Student: The target is a TfoX N-terminal domain-containing protein from Mucilaginibacter.

Its sequence: MVNEALLNRIREALMDVSPIYEKRMFGGICFMVDDKLCICVNKEEALFRINPDDFEEALEMDGVRPMQQQKRIAKGYVFVHEDALNDKREFDNWINKALEYNKVAKASKKKKA

The starting nanobody, numbered sequentially like the target: QVQLVESGGGSVQAGGSLRLSCAASGNIDDINAFGWFRQAPGKEREGVAALFTYIDFTYYADSVKGRFTVSLDNAKNTVYLQMNSLKPEDTALYYCAAADDVKWGKPLRPEEYDYWGQGTQVTVSA

Tutor: All the structures, and all gains or losses in binding, are computed rather than measured.

Student: The first candidate has leucine in place of Asn32, phenylalanine in place of Tyr54 and tryptophan in place of Val102. Asn32 lies against target Met25, Tyr54 against target Lys23, Met25, Met32, Ser108 and Lys109, and Val102 grazes target Phe26. What's the predicted binding outcome?

Tutor: A large reduction. No reliable complex emerges, so there are no new contacts to inspect. The bulky tryptophan may crowd the interface, but any of the changes could be responsible.

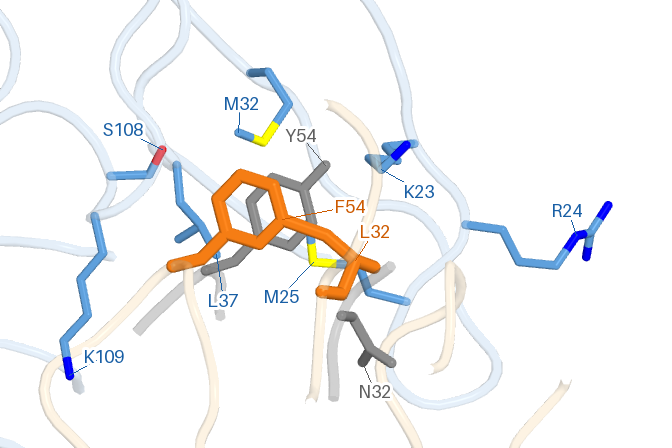
Phenylalanine in place of Tyr54 and leucine in place of Asn32 near target Lys23, Met25 and Met32, with old side chains gray, new ones orange and target residues blue. Throughout, dashed lines are the polar contacts of just the one model drawn; the text goes by what most predictions agree on, which may be fewer bonds.

Student: Next come tryptophan in place of Asp29, isoleucine in place of Phe57 and asparagine in place of Asp101. Asp29 has a backbone hydrogen bond to target Lys109, and Phe57 touches target Gln69, Arg72 and Ile73. Asp101 meets target Arg24 and the Phe26 and Gly27 backbone. Is binding preserved?

Tutor: Essentially, the prediction says, so the parent stays. Trp29 reaches the target's tail and Asn101 bonds along the target backbone from Met25 to Gly28, while Ile57 keeps only target Arg72. Gains and losses may cancel.

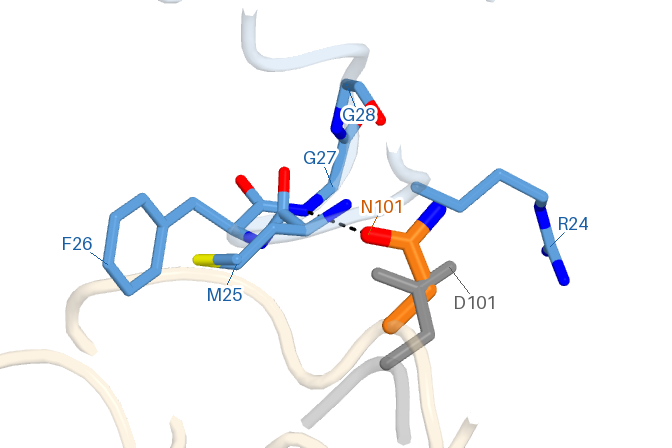
Asparagine in place of Asp101, beside target Arg24 through Gly28.

Student: Give me a call on isoleucine in place of Thr58, which hydrogen-bonds to target Arg72: keep, cut, or indifferent?

Tutor: Indifferent; predicted binding is flat, and threonine stays. Isoleucine only brushes that arginine, suggesting the lost bonds contribute little overall.

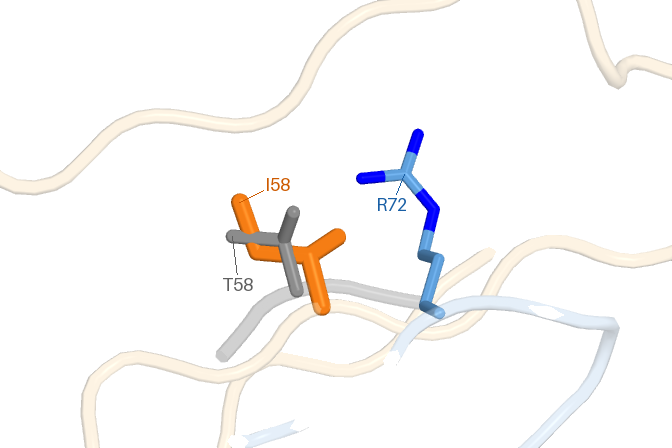
Isoleucine in place of Thr58, beside target Arg72.

Student: What's the outcome of aspartate in place of Asn32, tyrosine in place of Phe52 and arginine in place of Lys103? The old residues touch target Met25, Phe26 and Gly27, respectively.

Tutor: A predicted improvement, making this the parent. Asp32 and Tyr52 keep the same partners, Arg103 skims target Phe26 and Gly27, and binder Asp101 gains a salt bridge to target Arg24. Extra negative charge may suit this basic stretch, though no change is isolated.

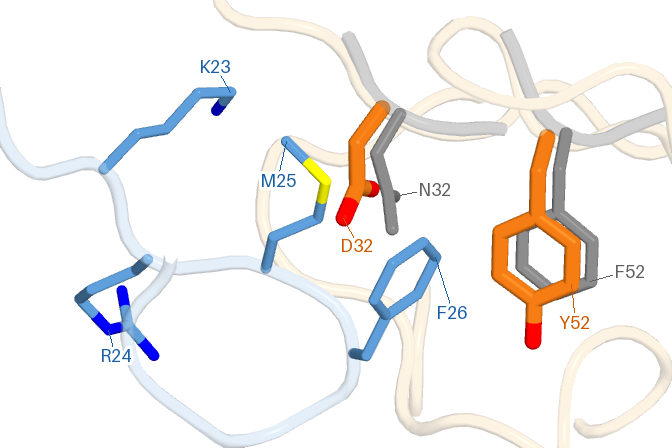
Aspartate in place of Asn32 and tyrosine in place of Phe52, near target Lys23 through Phe26.

Student: Binder Asp30 has a backbone hydrogen bond to target Lys23. Is binding preserved with threonine in its place?

Tutor: Yes, it's modelled as about equal, and the parent stands. The bond survives, probably because a backbone contact asks little of the side chain.

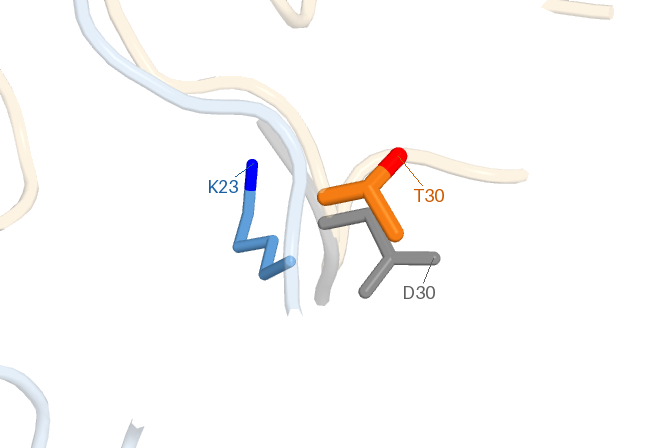
Threonine in place of Asp30, beside target Lys23.

Student: Now take glutamine in place of Ile31, phenylalanine in place of Ile55, glutamate in place of Asp101 and isoleucine in place of Arg103. Ile31 bonds to target Lys109, Ile55 nestles against target Phe26, Met67 and Tyr77, and the other two face the target's Arg24 to Gly27 stretch. Keep or cut?

Tutor: Cut; computed binding worsens sharply. Phe55 and Ile103 retain their neighbors, but Gln31 loses its bond. Glu101 keeps the salt bridge yet releases the target backbone, and bonds elsewhere to target Lys23, Arg72 and Ser108 vanish. Larger residues at binder positions 55 and 101 may push the surfaces out of register.

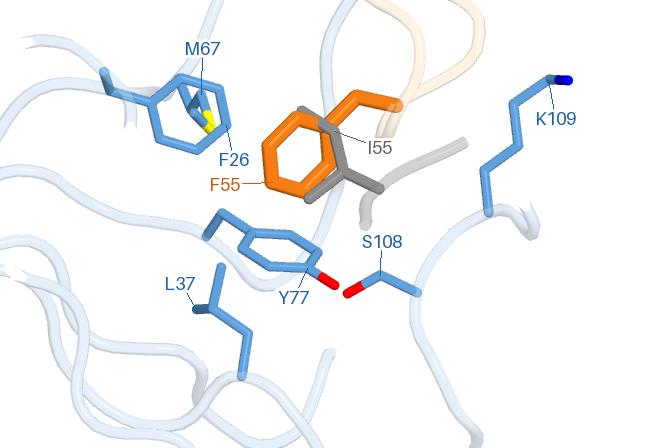
Phenylalanine in place of Ile55, near target Phe26, Met67 and Tyr77.

Student: What comes of valine in place of Ile28, histidine in place of Asp30, tyrosine in place of Asp101 and glycine in place of Val102? Ile28 and Asp30 have backbone bonds to target Lys109 and Lys23, respectively. Asp101 holds target Arg24, Phe26 and Gly27, and Val102 grazes the latter two.

Tutor: A large predicted reduction, with no trustworthy bound arrangement. Tyrosine may be too big for the aspartate's niche, and glycine may loosen the CDR3 loop, but these are guesses.

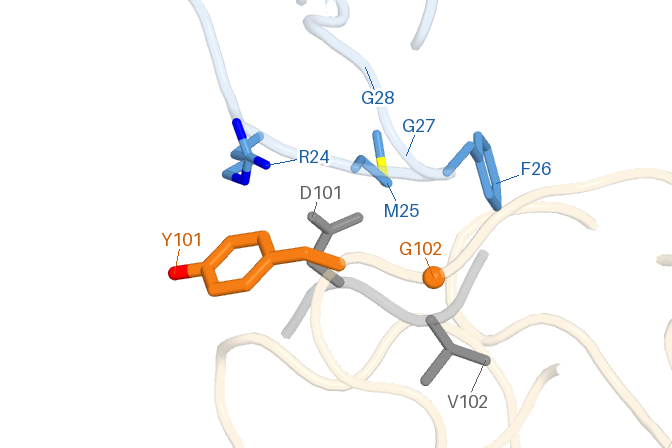
Tyrosine in place of Asp101 and glycine in place of Val102, near target Arg24 through Gly28.

Student: Does binding survive glutamate in place of Tyr54, valine in place of Ile55 and asparagine in place of Asp101? Tyr54 lies among target Lys23, Met25, Met32 and Lys109, Ile55 meets target Phe26, Met67 and Tyr77, and Asp101 pairs with target Arg24.

Tutor: Yes, it's expected to be essentially unchanged, so the parent remains. Glu54 forms salt bridges with both lysines but leaves target Met32, and Val55 loses target Tyr77. Asn101 trades its salt bridge for a broader hold on the target backbone. New polar contacts plausibly offset the losses.

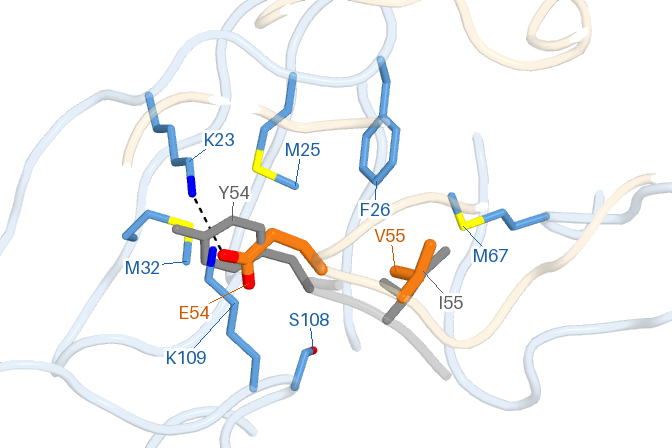
Glutamate in place of Tyr54 and valine in place of Ile55, near target Lys23, Phe26, Met67 and Lys109.

Student: What's your call on just valine in place of Ile55, at that same patch of target Phe26, Met67 and Tyr77?

Tutor: Cut; predicted binding worsens. Valine no longer reaches target Tyr77, although binder Phe57 picks up target Gln68. Being one carbon smaller, it probably fills this hydrophobic patch less well in this parent.

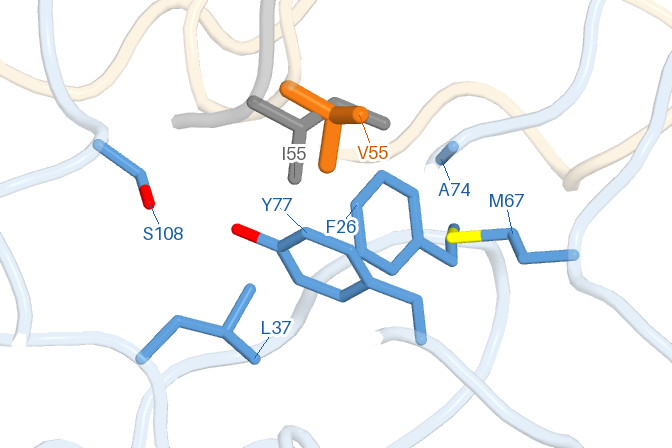
Valine in place of Ile55, near target Phe26, Met67 and Tyr77.

Student: And the outcome of phenylalanine in place of Tyr54, alone? Besides touching the target's lysines and methionines, Tyr54 has a backbone bond to target Ser108.

Tutor: No meaningful shift is predicted, and tyrosine stays. Phenylalanine keeps those contacts, so the hydroxyl looks dispensable. This change alone probably doesn't explain the first candidate's drop.

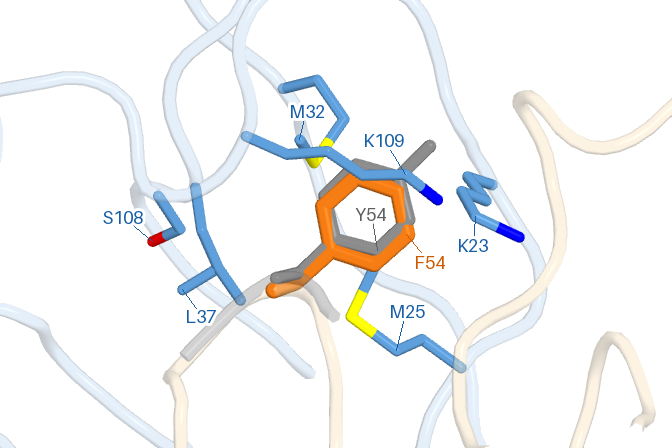
Phenylalanine in place of Tyr54, among target Lys23, Met25, Met32, Ser108 and Lys109.

Student: Consider glutamate in place of Asp29, tryptophan in place of Tyr52, glutamine in place of Phe57 and methionine in place of Pro107. Asp29 bonds to target Lys109, Tyr52 touches target Phe26, Phe57 covers target Gln69 and Arg72, and Pro107 has no stable partner. Is binding preserved?

Tutor: No, it's predicted to fall steeply, and the binder can't be placed with confidence. Crowding at binder position 52 or lost nonpolar surface at 57 could contribute.

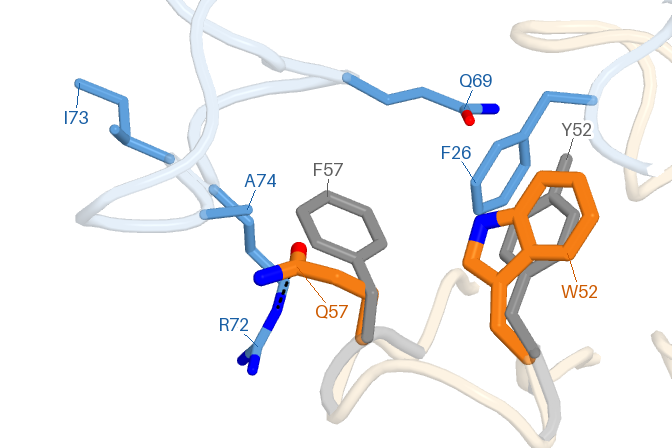
Glutamine in place of Phe57 and tryptophan in place of Tyr52, near target Phe26, Gln69 and Arg72.

Student: Keep, cut, or indifferent on leucine in place of Asp100, which only brushes target Lys23 and Arg24?

Tutor: Cut; modelled binding is far worse. Leucine makes no lasting contact, and so small a contact loss doesn't explain the result. Aspartate may shape CDR3 or attract those positive residues from a distance.

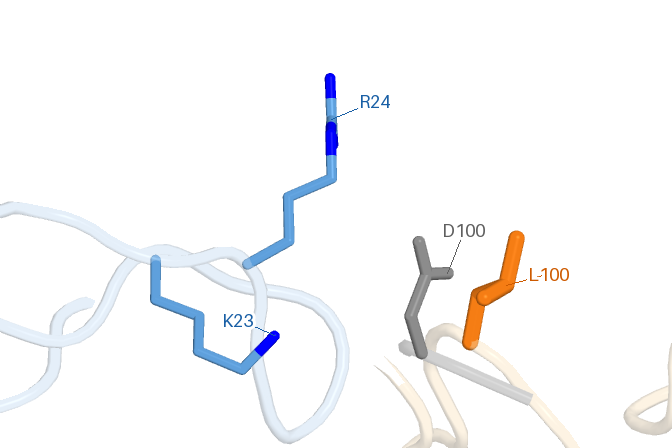
Leucine in place of Asp100, near target Lys23 and Arg24.

Student: What happens with serine in place of Tyr52 and glutamine in place of both Ile55 and Thr58? Tyr52 and Ile55 share target Phe26, Ile55 also meets target Met67 and Tyr77, and Thr58 bonds to target Arg72.

Tutor: A large reduction in predicted binding, without a dependable structure. Polar side chains likely cover the hydrophobic surface around target Phe26 poorly, though the changes can't be separated.

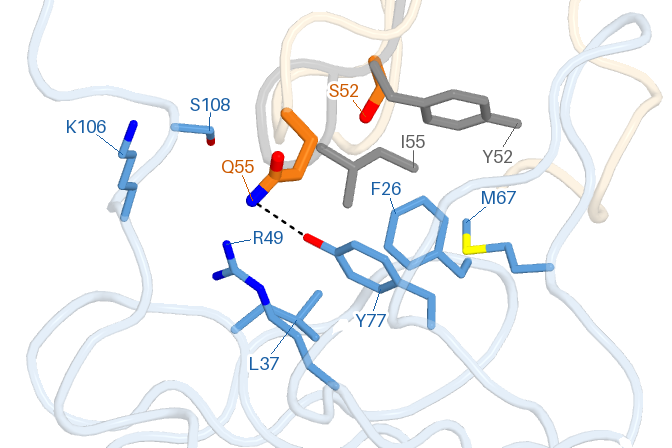
Glutamine in place of Ile55 and serine in place of Tyr52, near target Phe26, Met67 and Tyr77.

Student: Binder Tyr59 rests against target Gln69 and Gln70. Is binding preserved with leucine in its place?

Tutor: Preserved and improved, by prediction, so this becomes the parent. Leucine keeps both glutamines, binder Gly105 and Pro107 now engage target Gln69, and binder Asn74 bonds to the backbone of target Ser108. The smaller side chain may let neighboring loops settle closer.

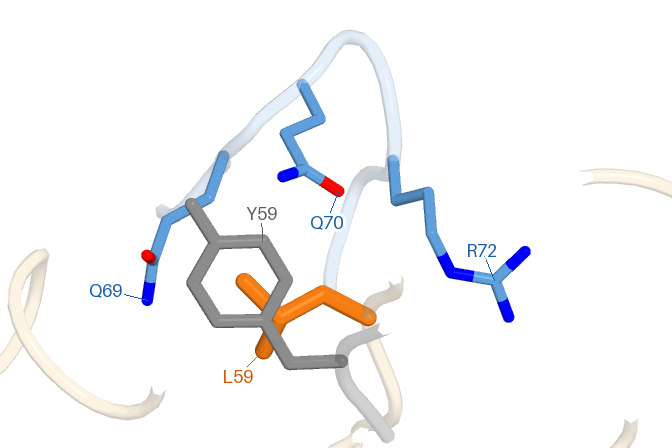
Leucine in place of Tyr59, beside target Gln69, Gln70 and Arg72.

Student: Give me a call on tryptophan in place of Ile55, which still touches target Phe26, Met67 and Tyr77.

Tutor: Cut; expected binding worsens greatly, and no convincing complex appears. The patch is hydrophobic, but probably too cramped for a double ring.

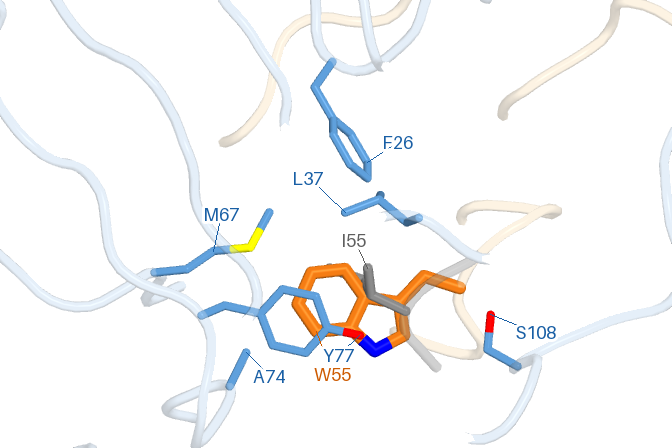
Tryptophan in place of Ile55, near target Phe26, Leu37, Met67 and Tyr77.

Student: Take tyrosine in place of Asp29, threonine in place of Asp56, aspartate in place of Thr58 and tyrosine in place of Trp104. Asp29 contacts target Lys109 and Lys112, Asp56 grazes target Ser108, and Thr58 bonds to target Arg72. Trp104 spans target Phe26, Met67, Gln68, Gln69 and Phe79. What's the outcome?

Tutor: A large computed reduction. Tyr29 keeps the old contacts, Thr56 has no steady partner, and Asp58 gains a salt bridge to target Arg72. Tyr104 loses both the packing and a backbone bond with target Phe26. That loss is a plausible cause, but it isn't tested alone.

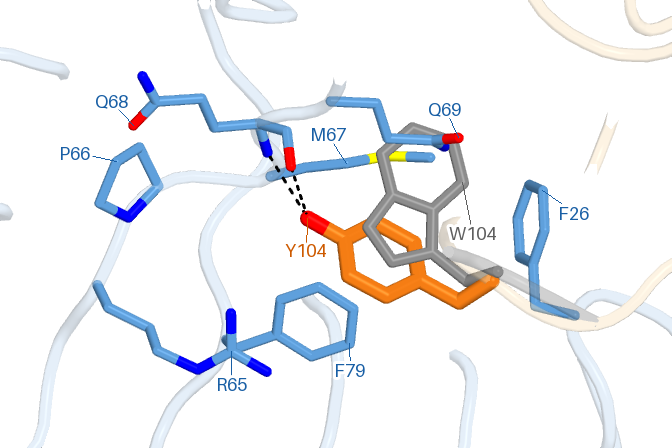
Tyrosine in place of Trp104, near target Phe26, Met67, Gln68, Gln69 and Phe79.

Student: Is binding preserved with valine in place of Ile55, asparagine in place of Asp101, proline in place of Gly105 and leucine in place of Pro107? Ile55 meets target Phe26, Met67 and Tyr77, Asp101 holds target Arg24, Phe26 and Gly27, and the other two contact target Gln69.

Tutor: Preserved and improved in the prediction, so all four carry forward. Pro105 keeps the backbone bond to target Gln69, and Leu107 adds its own. Val55 and Asn101 release target Phe26, which binder Asp32 picks up. The salt bridge to target Arg24 goes, as do some CDR1 backbone bonds. Proline may steady CDR3, and since valine alone hurt an earlier parent, the gain probably depends on its companions.

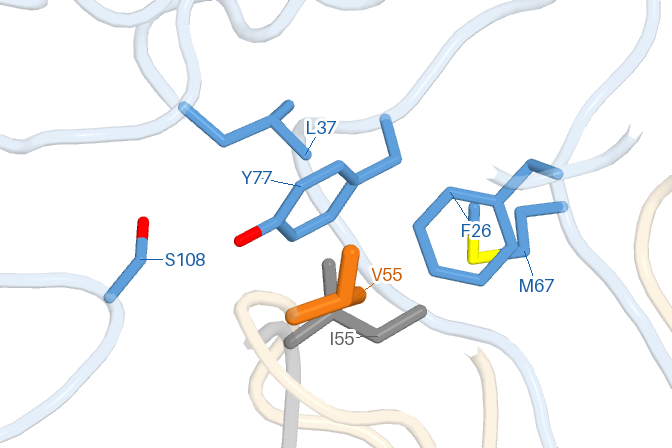
Valine in place of Ile55, near target Phe26, Leu37, Met67 and Tyr77.

Student: Which design is best overall?

Tutor: That one, predicted to bind far better than the start, with a confidently modelled interface. It carries Asp32, Tyr52, Val55, Leu59, Asn101, Arg103, Pro105 and Leu107.

Its sequence: QVQLVESGGGSVQAGGSLRLSCAASGNIDDIDAFGWFRQAPGKEREGVAALYTYVDFTLYADSVKGRFTVSLDNAKNTVYLQMNSLKPEDTALYYCAAADNVRWPKLLRPEEYDYWGQGTQVTVSA

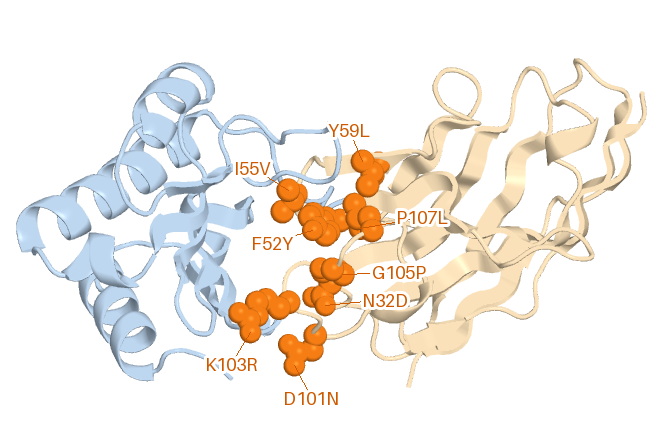
The whole final complex, with the target pale blue, the binder pale orange and side chains that differ from the start as orange spheres.

Student: So what does this target want from a binder?

Tutor: The predictions favor closely fitted hydrophobic cover for target Phe26, Met67, Tyr77 and Phe79. On the binder, that means tryptophan at 104, a single aromatic ring at 52 and a compact branched residue at 55, with isoleucine preferred when nothing else changes. Around target Gln69 and Arg72, they favor a nonpolar residue at binder position 57 and leucine at 59, with backbone bonds from Pro105 and Leu107.

Near the target's basic Lys23 and Arg24, they favor keeping binder Asp100, plus aspartate or asparagine at 101 to bond with the target backbone. Binder position 54 accepts tyrosine or phenylalanine, or glutamate in one combination, and positions 30 and 58 show some freedom.

They argue against tryptophan at binder position 55 and leucine at 100. Less certainly, because those changes came in groups, they discourage enlarging 101, shrinking 104, or replacing the hydrophobic bulk at 52, 55 and 57 with polar side chains.